Mutating a nanobody against a Chloroflexota methyltransferase

The target is methylated-DNA--[protein]-cysteine S-methyltransferase from Chloroflexota: MTGFFERVYRVVRRIPPGRVVSYGDVARMLEHPHAARTVGWALGSLPEGSGVPWQRVINSEGRVSTSHQEDGVNLQRALLEAEGVEFDESGRVDWGRFGWVGLSRQEIEALLDA

The starting nanobody, numbered sequentially like the target, is: EVQLVESGGGLVQAGGFLRLSCELRGSPFRTIDSAWFRQAPGKEREFVAGMFDDTIYAEFVKGRFTISRDNAKSTVYLQMSSLKPEDTAIYFCARLIESIVGGIDYFTAYWGRGTQVTVSS

Structure prediction before any mutation:
């Protein structure tokens, strides 16, 4: 069976440009609703150039991870802004405008079927 | 100051056993998650085992490795058995550690320097 990390990557690849989900959303789609931190570990372990759009996964408050902060610039935020995502004055994304609805159960099964 | 000290690597014959250790040293901190990763020459770093929300293992482990911990020693272990030449890699410990600053929780991942495991045929 496909390992949990690979399943995270497959779901994250399906997030459209300009849309975001939370770590918990990904965990829930994978039927591990308590595994938001494990999703974070999977994305944090991606090699450069993987092609997985890790930037599209943010916390439930609508904020990017501070681990991508360098010289007053947050890489995750910059990548999302390049995709058309907007942040309010407090650094939060409006879930109503930019949230992704996710995949149906059938879509997830087809994506993860081995 | 947080310091992860890895040990237990070395040269072993195929079919052999090793136990890797990852000791947290410094001021007492609360460890939230612990994980082992590995990186073979010319390959990308890959996940091996983790104690996160649940305990999970990479598919290639197939029951051969067990992650565990000893809280009294602030140490996380990777018990490796039935070792194969393809397990040859540098093994890295990583731990997510909670600290509280001004009443706010902060979570920071720390990585060890790695310990070499070499499995000869």
């Amino acid at each position: 069976m496909t390992g949990f990390f690979e399943r995270v990557y497959r779901v994250v690849r399906r997030i459209p440009p300009g849309r975001v989900v939370s770590y918990g959303d990904v965990a829930r789609m994978l039927e591990h609703p308590h595994a938001a931190r494990t999703v974070g570990w999977a994305l944090g372990s991606l090699p450069e150039g993987s092609g997985v759009p890790w930037q599209r996964v943010i916390n439930s408050e609508g904020r990017v991870s501070t681990s991508h902060q360098e010289d007053g610039v947050n890489l995750q935020r910059a990548l999302l802004e390049a995709e058309g995502v907007e942040f309010d004055e407090s650094g939060r994304v409006d879930w109503g405008r930019f949230g992704w609805v996710g995949l149906s159960r059938q879509e997830i099964e087809a994506l993860l079927d081995a | 100051e947080v310091q992860l000290v890895e040990s237990g690597g070395g040269l072993v014959q195929a079919g052999g056993f090793l136990r890797l250790s990852c000791e947290l040293r410094g001021s007492p901190f609360r460890t939230i998650d612990s994980a082992w990763f590995r990186q073979a020459p010319g390959k990308e770093r890959e996940f091996v085992a983790g104690m996160f929300d649940d305990t999970i293992y990479a598919e290639f482990v197939k029951g051969r490795f067990t992650i565990s911990r000893d809280n009294a020693k602030s140490t996380v272990y990777l018990q490796m058995s039935s070792l194969k030449p393809e397990d040859t890699a540098i093994y890295f410990c990583a731990r997510l550690i909670e600290s509280i600053v001004g009443g706010i929780d902060y979570f920071t991942a720390y990585w060890g320097r790695g310990t070499q495991v070499t499995v000869s045929s």

All structures and binding effects here are computed predictions that only experiments could confirm.

In the binder's CDR1, I32 rests against target R37, while D33 forms a salt bridge with R37 and both packs against and hydrogen-bonds to target W41. Could I32K with D33G boost affinity? No, predicted binding falls sharply, and no reliable complex emerges. Adding a positive charge beside an arginine while removing its acidic partner is a plausible cause.

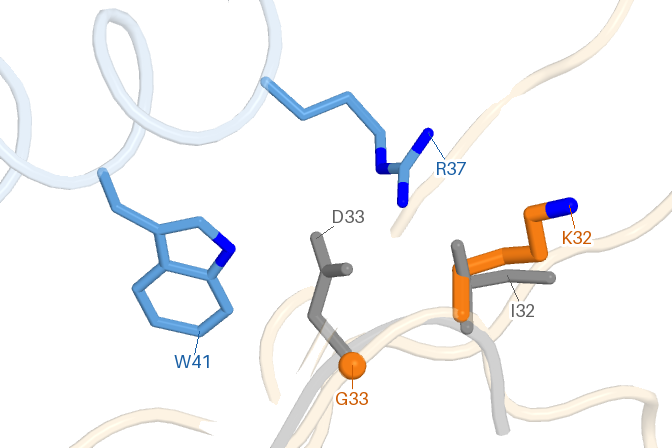
I32K and D33G near target R37 and W41, with old side chains gray, new ones orange and target residues blue. Throughout, dashed lines are the polar contacts of just the one model drawn; the description keeps to bonds found in a majority of the models.

Binder I56, in CDR2, packs against target F5. Is binding increased, decreased or unchanged by I56V? Greatly decreased, in the prediction, with no dependable placement on the target. Valine is only one carbon smaller, which suggests that this hydrophobic contact needs the full reach of isoleucine.

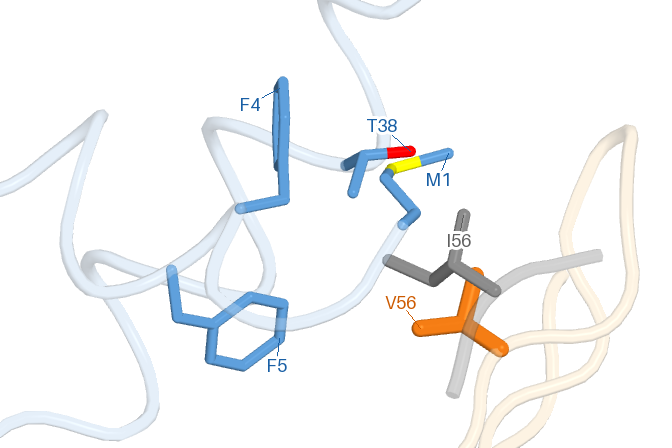
I56V with target M1, F4, F5 and T38.

Binder F52, also in CDR2, lies against target F5, T38 and W41. Would the binder bind better or worse after F52L together with I32E, at the position touching R37? Much worse, the prediction suggests, and the modelled docking becomes uncertain. Leucine may fit the aromatic neighbors less well than a flat ring does, though the new glutamate could also be responsible.

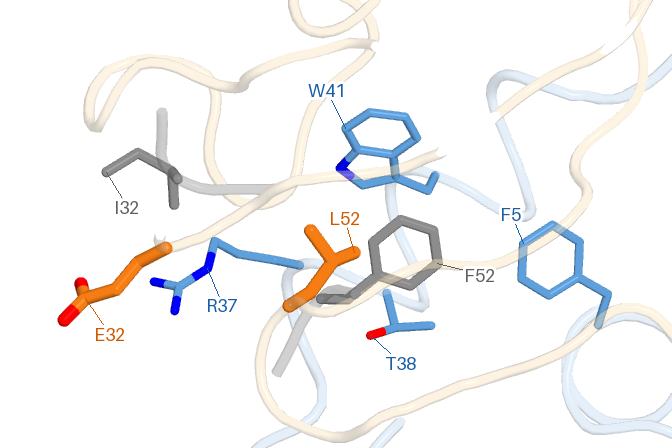
F52L and I32E with target F5, R37, T38 and W41.

The next mutant pairs F52Y, at the same ring, with E59D, where the binder's glutamate touches target M1 and hydrogen-bonds to its backbone. True or false: these mutations weaken binding. True, it is predicted to become far weaker, without a convincing pose. The added hydroxyl may crowd the interface, or the shorter acid may fall short of M1.

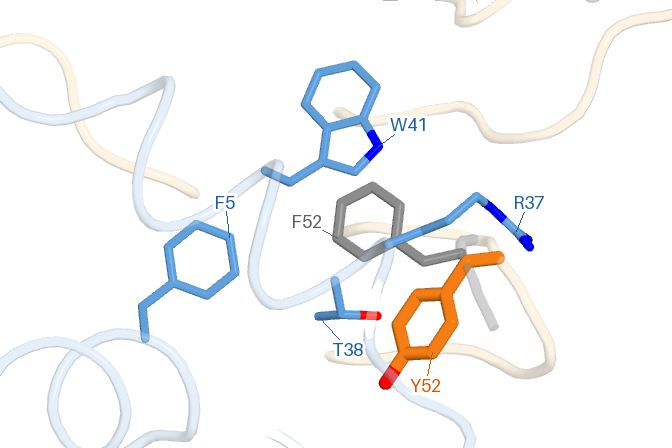
F52Y laid onto the parent's pose, with target F5, R37, T38 and W41.

I32D alone replaces the binder isoleucine that leans on target R37. Is it tolerated without loss of affinity? No, much of the predicted affinity is lost, and no clear binding mode remains. An acid beside an arginine looks attractive, but this position probably serves better with a nonpolar side chain against the arginine's carbon stem.

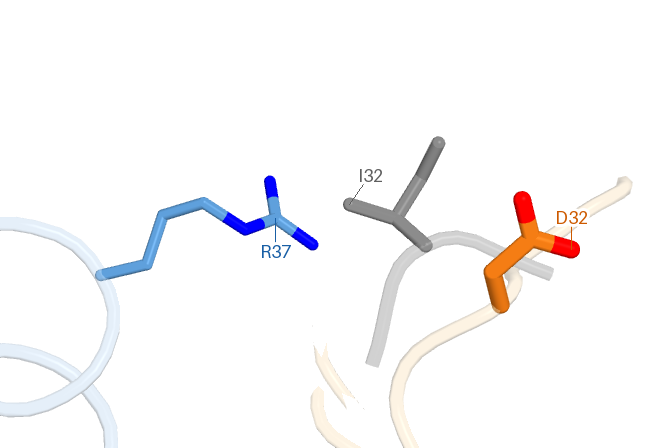
I32D beside target R37.

Binder D53, in CDR2, packs against target H34, A35 and R37. It also hydrogen-bonds to T38 and the backbone of R37 and T38, and forms a salt bridge with R37. Could D53G boost affinity when combined with F52V, which removes the neighboring ring? No, the pair is predicted to weaken binding severely, and the complex cannot be placed reliably. Both side chains shrink, presumably giving up polar anchoring and aromatic packing at once.

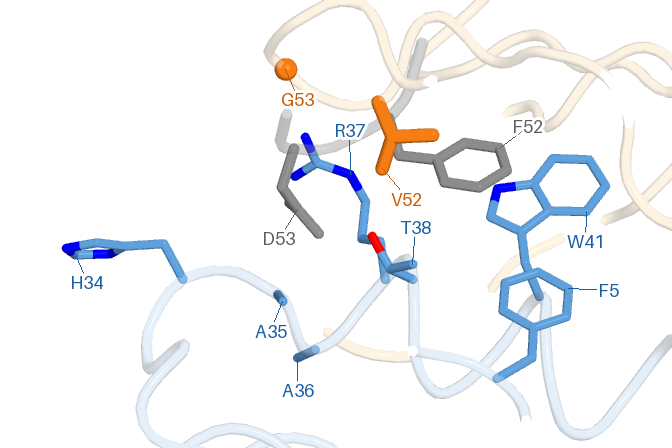
D53G and F52V with target F5, H34, A35, R37, T38 and W41.

Binder D54 in CDR2 only grazes target H32, and L96 in CDR3 just brushes target R37 and W41. Do D54R and L96E together increase binding, decrease it or leave it unchanged? They decrease it heavily in the prediction, leaving no trustworthy pose. The faint original contacts do not explain so large an effect.

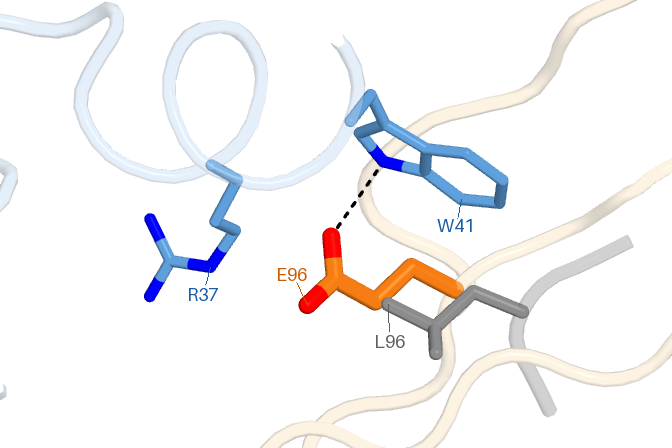
L96E with target R37 and W41.

F52W enlarges the binder ring that meets target F5, T38 and W41, and D53I replaces the acid that grips R37 and T38. Would binding be better or worse? Far worse, by prediction, with no settled arrangement of the two proteins. Tryptophan may be too bulky, and an isoleucine side chain cannot supply the aspartate's hydrogen bonds.

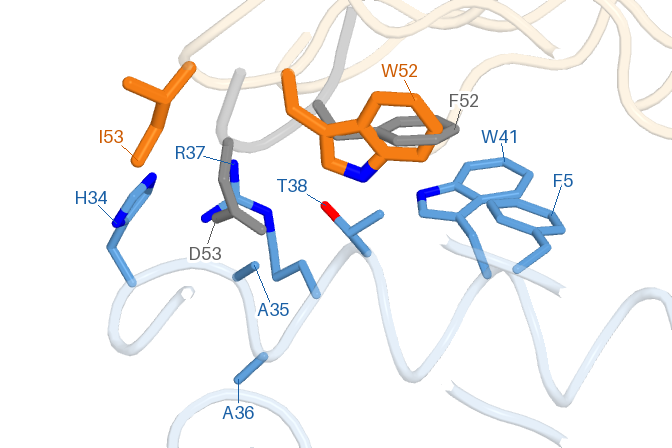
D53I and F52W laid onto the parent's pose, with target F5, H34, R37, T38 and W41.

D33E lengthens the binder acid that engages target R37 and W41, while E59H replaces the one touching target M1. True or false: this mutant is a weaker binder. True, it is expected to be much weaker, and its pose is unresolved. Position 33 keeps its charge, so its exact reach may matter, but E59H could equally account for the loss.

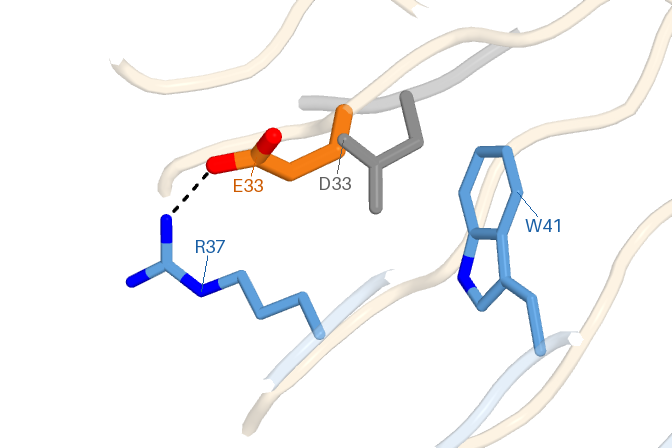
D33E with target R37 and W41.

Two binder charges are reversed by D53K, at the partner of target R37 and T38, and R95E, at a CDR3 residue that scarcely reaches target W41. Is the pair tolerated without loss of affinity? No, predicted affinity drops, and the docking is again unreliable. Lysine would probably repel R37, although its effect is not separated from that of R95E.

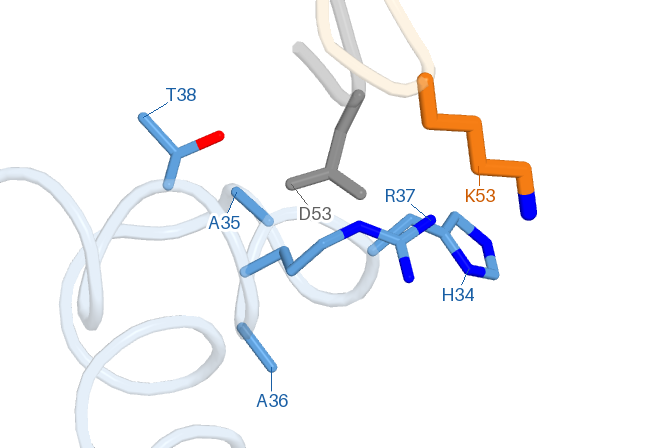
D53K with target H34, A35, A36, R37 and T38.

Binder D54 makes only its glancing contact with target H32, and F107 in CDR3 has no lasting contact. Could D54L with F107Y boost affinity? Yes, the pair is predicted to boost binding greatly, and this mutant becomes the parent sequence.

L54 packs against target F4, H32 and A35 and makes a backbone hydrogen bond with T38, while Y107 forms no persistent contact. Binder I56 now also touches target T38, and binder D53 loses its salt bridge to R37 but gains a hydrogen bond to the backbone of target A36. Leucine covering a partly hydrophobic patch is the likeliest explanation, though neither mutation is tested alone.

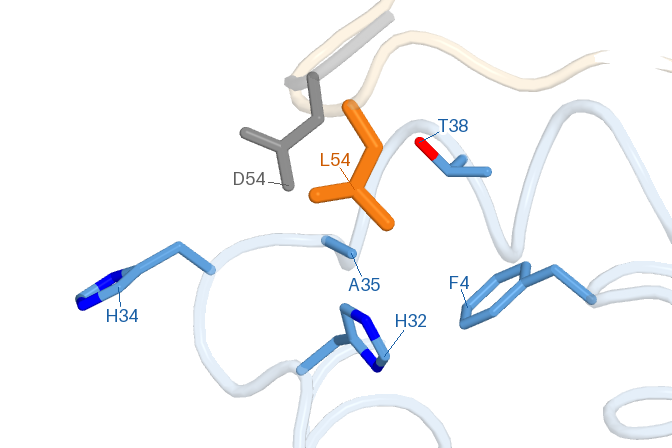
D54L with target F4, H32, H34, A35 and T38.

Binder G103, in CDR3, has no consistent contact with the target. Is binding increased, decreased or unchanged by G103I? Increased, according to the prediction, so I103 joins the parent sequence. The isoleucine makes no stable contact either, so contacts do not explain the gain. It might restrict a loop that glycine leaves flexible.

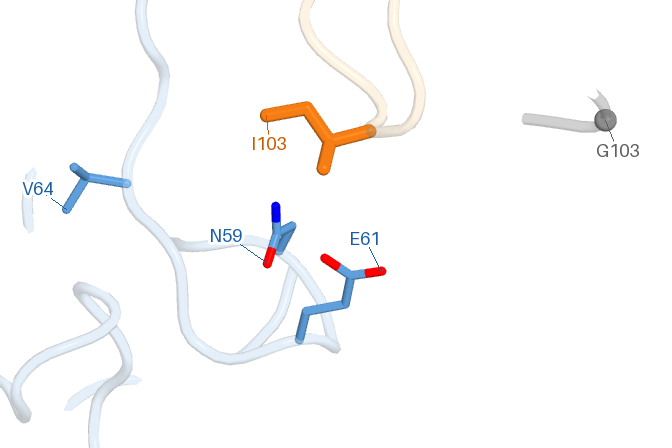
G103I, with the old binder laid onto the new pose, near target N59, E61 and V64.

Binder D53 now packs against target H34, A35 and R37 and hydrogen-bonds to T38 and the backbone of A36 through T38. Binder Y57, in CDR2, has no regular target partner. Would binding be better or worse after D53E and Y57H? Better, in the model, and both pass into the parent sequence.

E53 gives up the A36 bond but keeps the other contacts, restores the salt bridge with R37 and adds a backbone hydrogen bond with T38. Binder framework residue E44 also comes against target E48. The longer acid may reach R37 more easily, although H57, which holds no contact, could contribute indirectly.

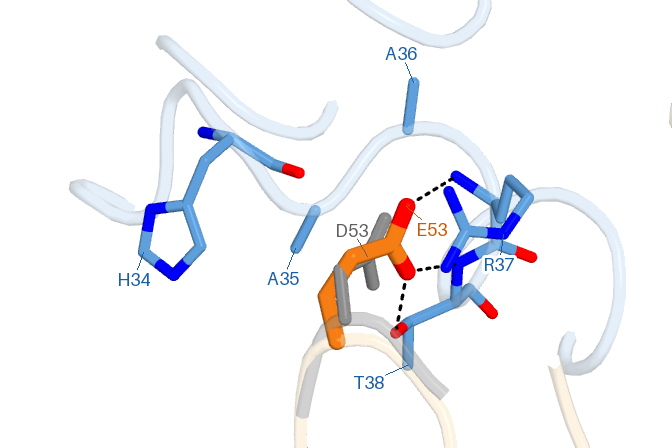
D53E with target H34, A35, A36, R37 and T38.

The binder's A35, in CDR1, touches target W41. Its Y106, in CDR3, packs against target W41 and G44 and hydrogen-bonds to the G44 backbone. True or false: A35T with Y106S makes a weaker binder. True, predicted binding weakens, and the parent sequence stays. T35 still meets W41, but S106 no longer holds the target, and binder A109 loses its contact with W41 too. Serine is probably too small to cover this helix face as tyrosine does.

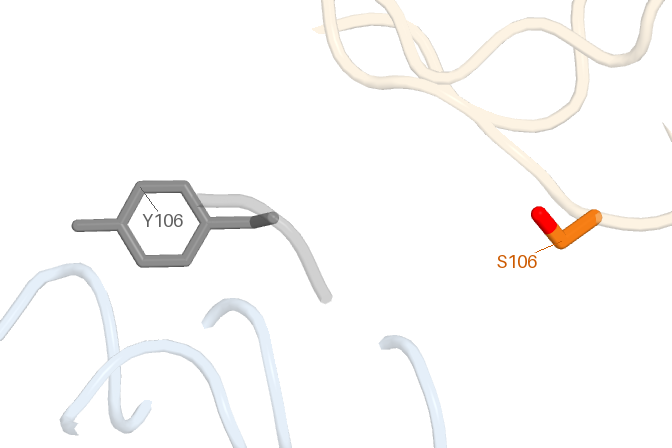
Y106S, with the old binder laid onto the new pose and no target residue near enough to draw.

In the current parent sequence, F52 still sits against target F5, T38 and W41. Is F52Y on its own tolerated without loss of affinity? No, the computed loss is large, and no credible pose survives. A single added hydroxyl is enough, suggesting that this largely hydrophobic site has no room or no bonding partner for it.

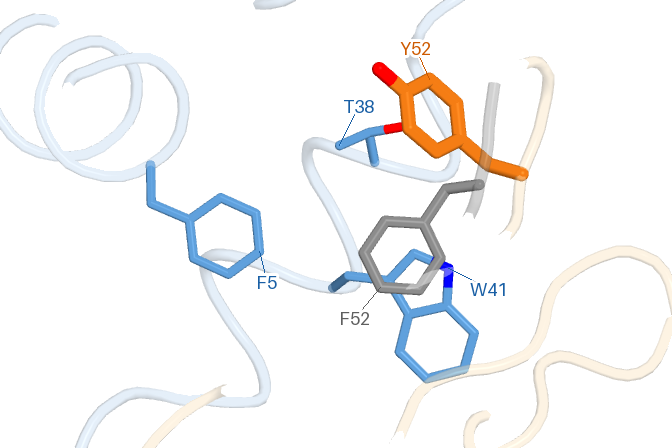
F52Y with target F5, T38 and W41.

Binder E53 holds target R37 and T38, while binder I56 packs against target F4, F5 and T38. Could E53D with I56D boost affinity? No, computed binding falls a great deal, and neither mutation is kept.

D53 trades the R37 salt bridge for the A36 backbone bond, and binder E44 loses touch with target E48. D56 hydrogen-bonds to the backbone of F4 and F5 but packs only against F4. Since earlier parents accommodate D53, the stronger suspect is I56D, which puts a charge on a hydrophobic patch.

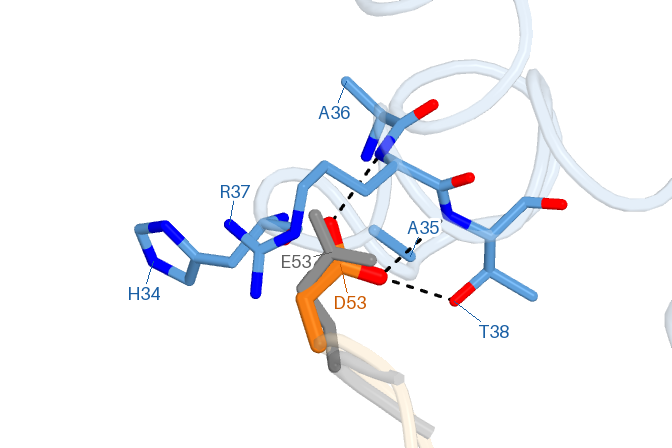
E53D with target H34, A35, A36, R37 and T38.

The best design overall carries D53E, D54L, Y57H, G103I and F107Y, and is predicted to bind far better than the start, with a confidently modelled interface: EVQLVESGGGLVQAGGFLRLSCELRGSPFRTIDSAWFRQAPGKEREFVAGMFELTIHAEFVKGRFTISRDNAKSTVYLQMSSLKPEDTAIYFCARLIESIVGIIDYYTAYWGRGTQVTVSS

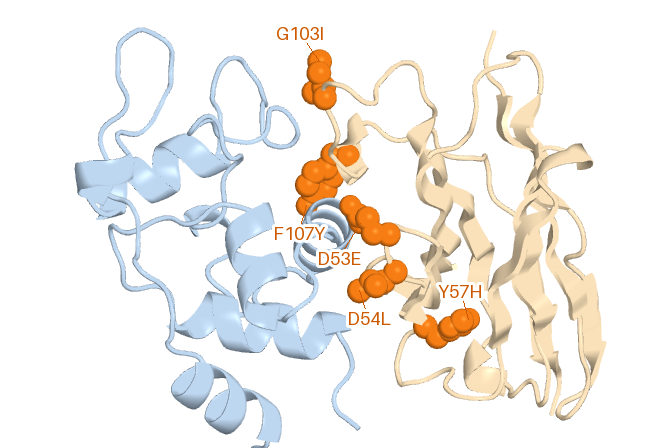
The final complex, with the target pale blue, the binder pale orange and side chains that differ from the start as orange spheres.

The predictions favor a binder that covers the target helix bearing R37, T38 and W41 together with the hydrophobic patch at F4 and F5. On the binder, that means phenylalanine at 52, leucine at 54 and isoleucine at 56, with acids at 33 and 53 facing R37 and isoleucine at 32 beside them. Aspartate at 33 and glutamate at 53 are the apparent preferences, though both rest on paired mutations.

They also favor keeping tyrosine at binder position 106 against target W41 and G44, with binder A35, F37, A94 and A109 surrounding that tryptophan. In the final model, binder Y107 reaches target G44, S67 and H68, and I103 is favored despite having no steady contact. The clearest things to avoid, each predicted to be costly alone, are a hydroxyl on the ring at 52, valine at 56 and aspartate at 32. Paired mutations further argue against removing the acid at 53, placing a charge at 56 or shrinking 106.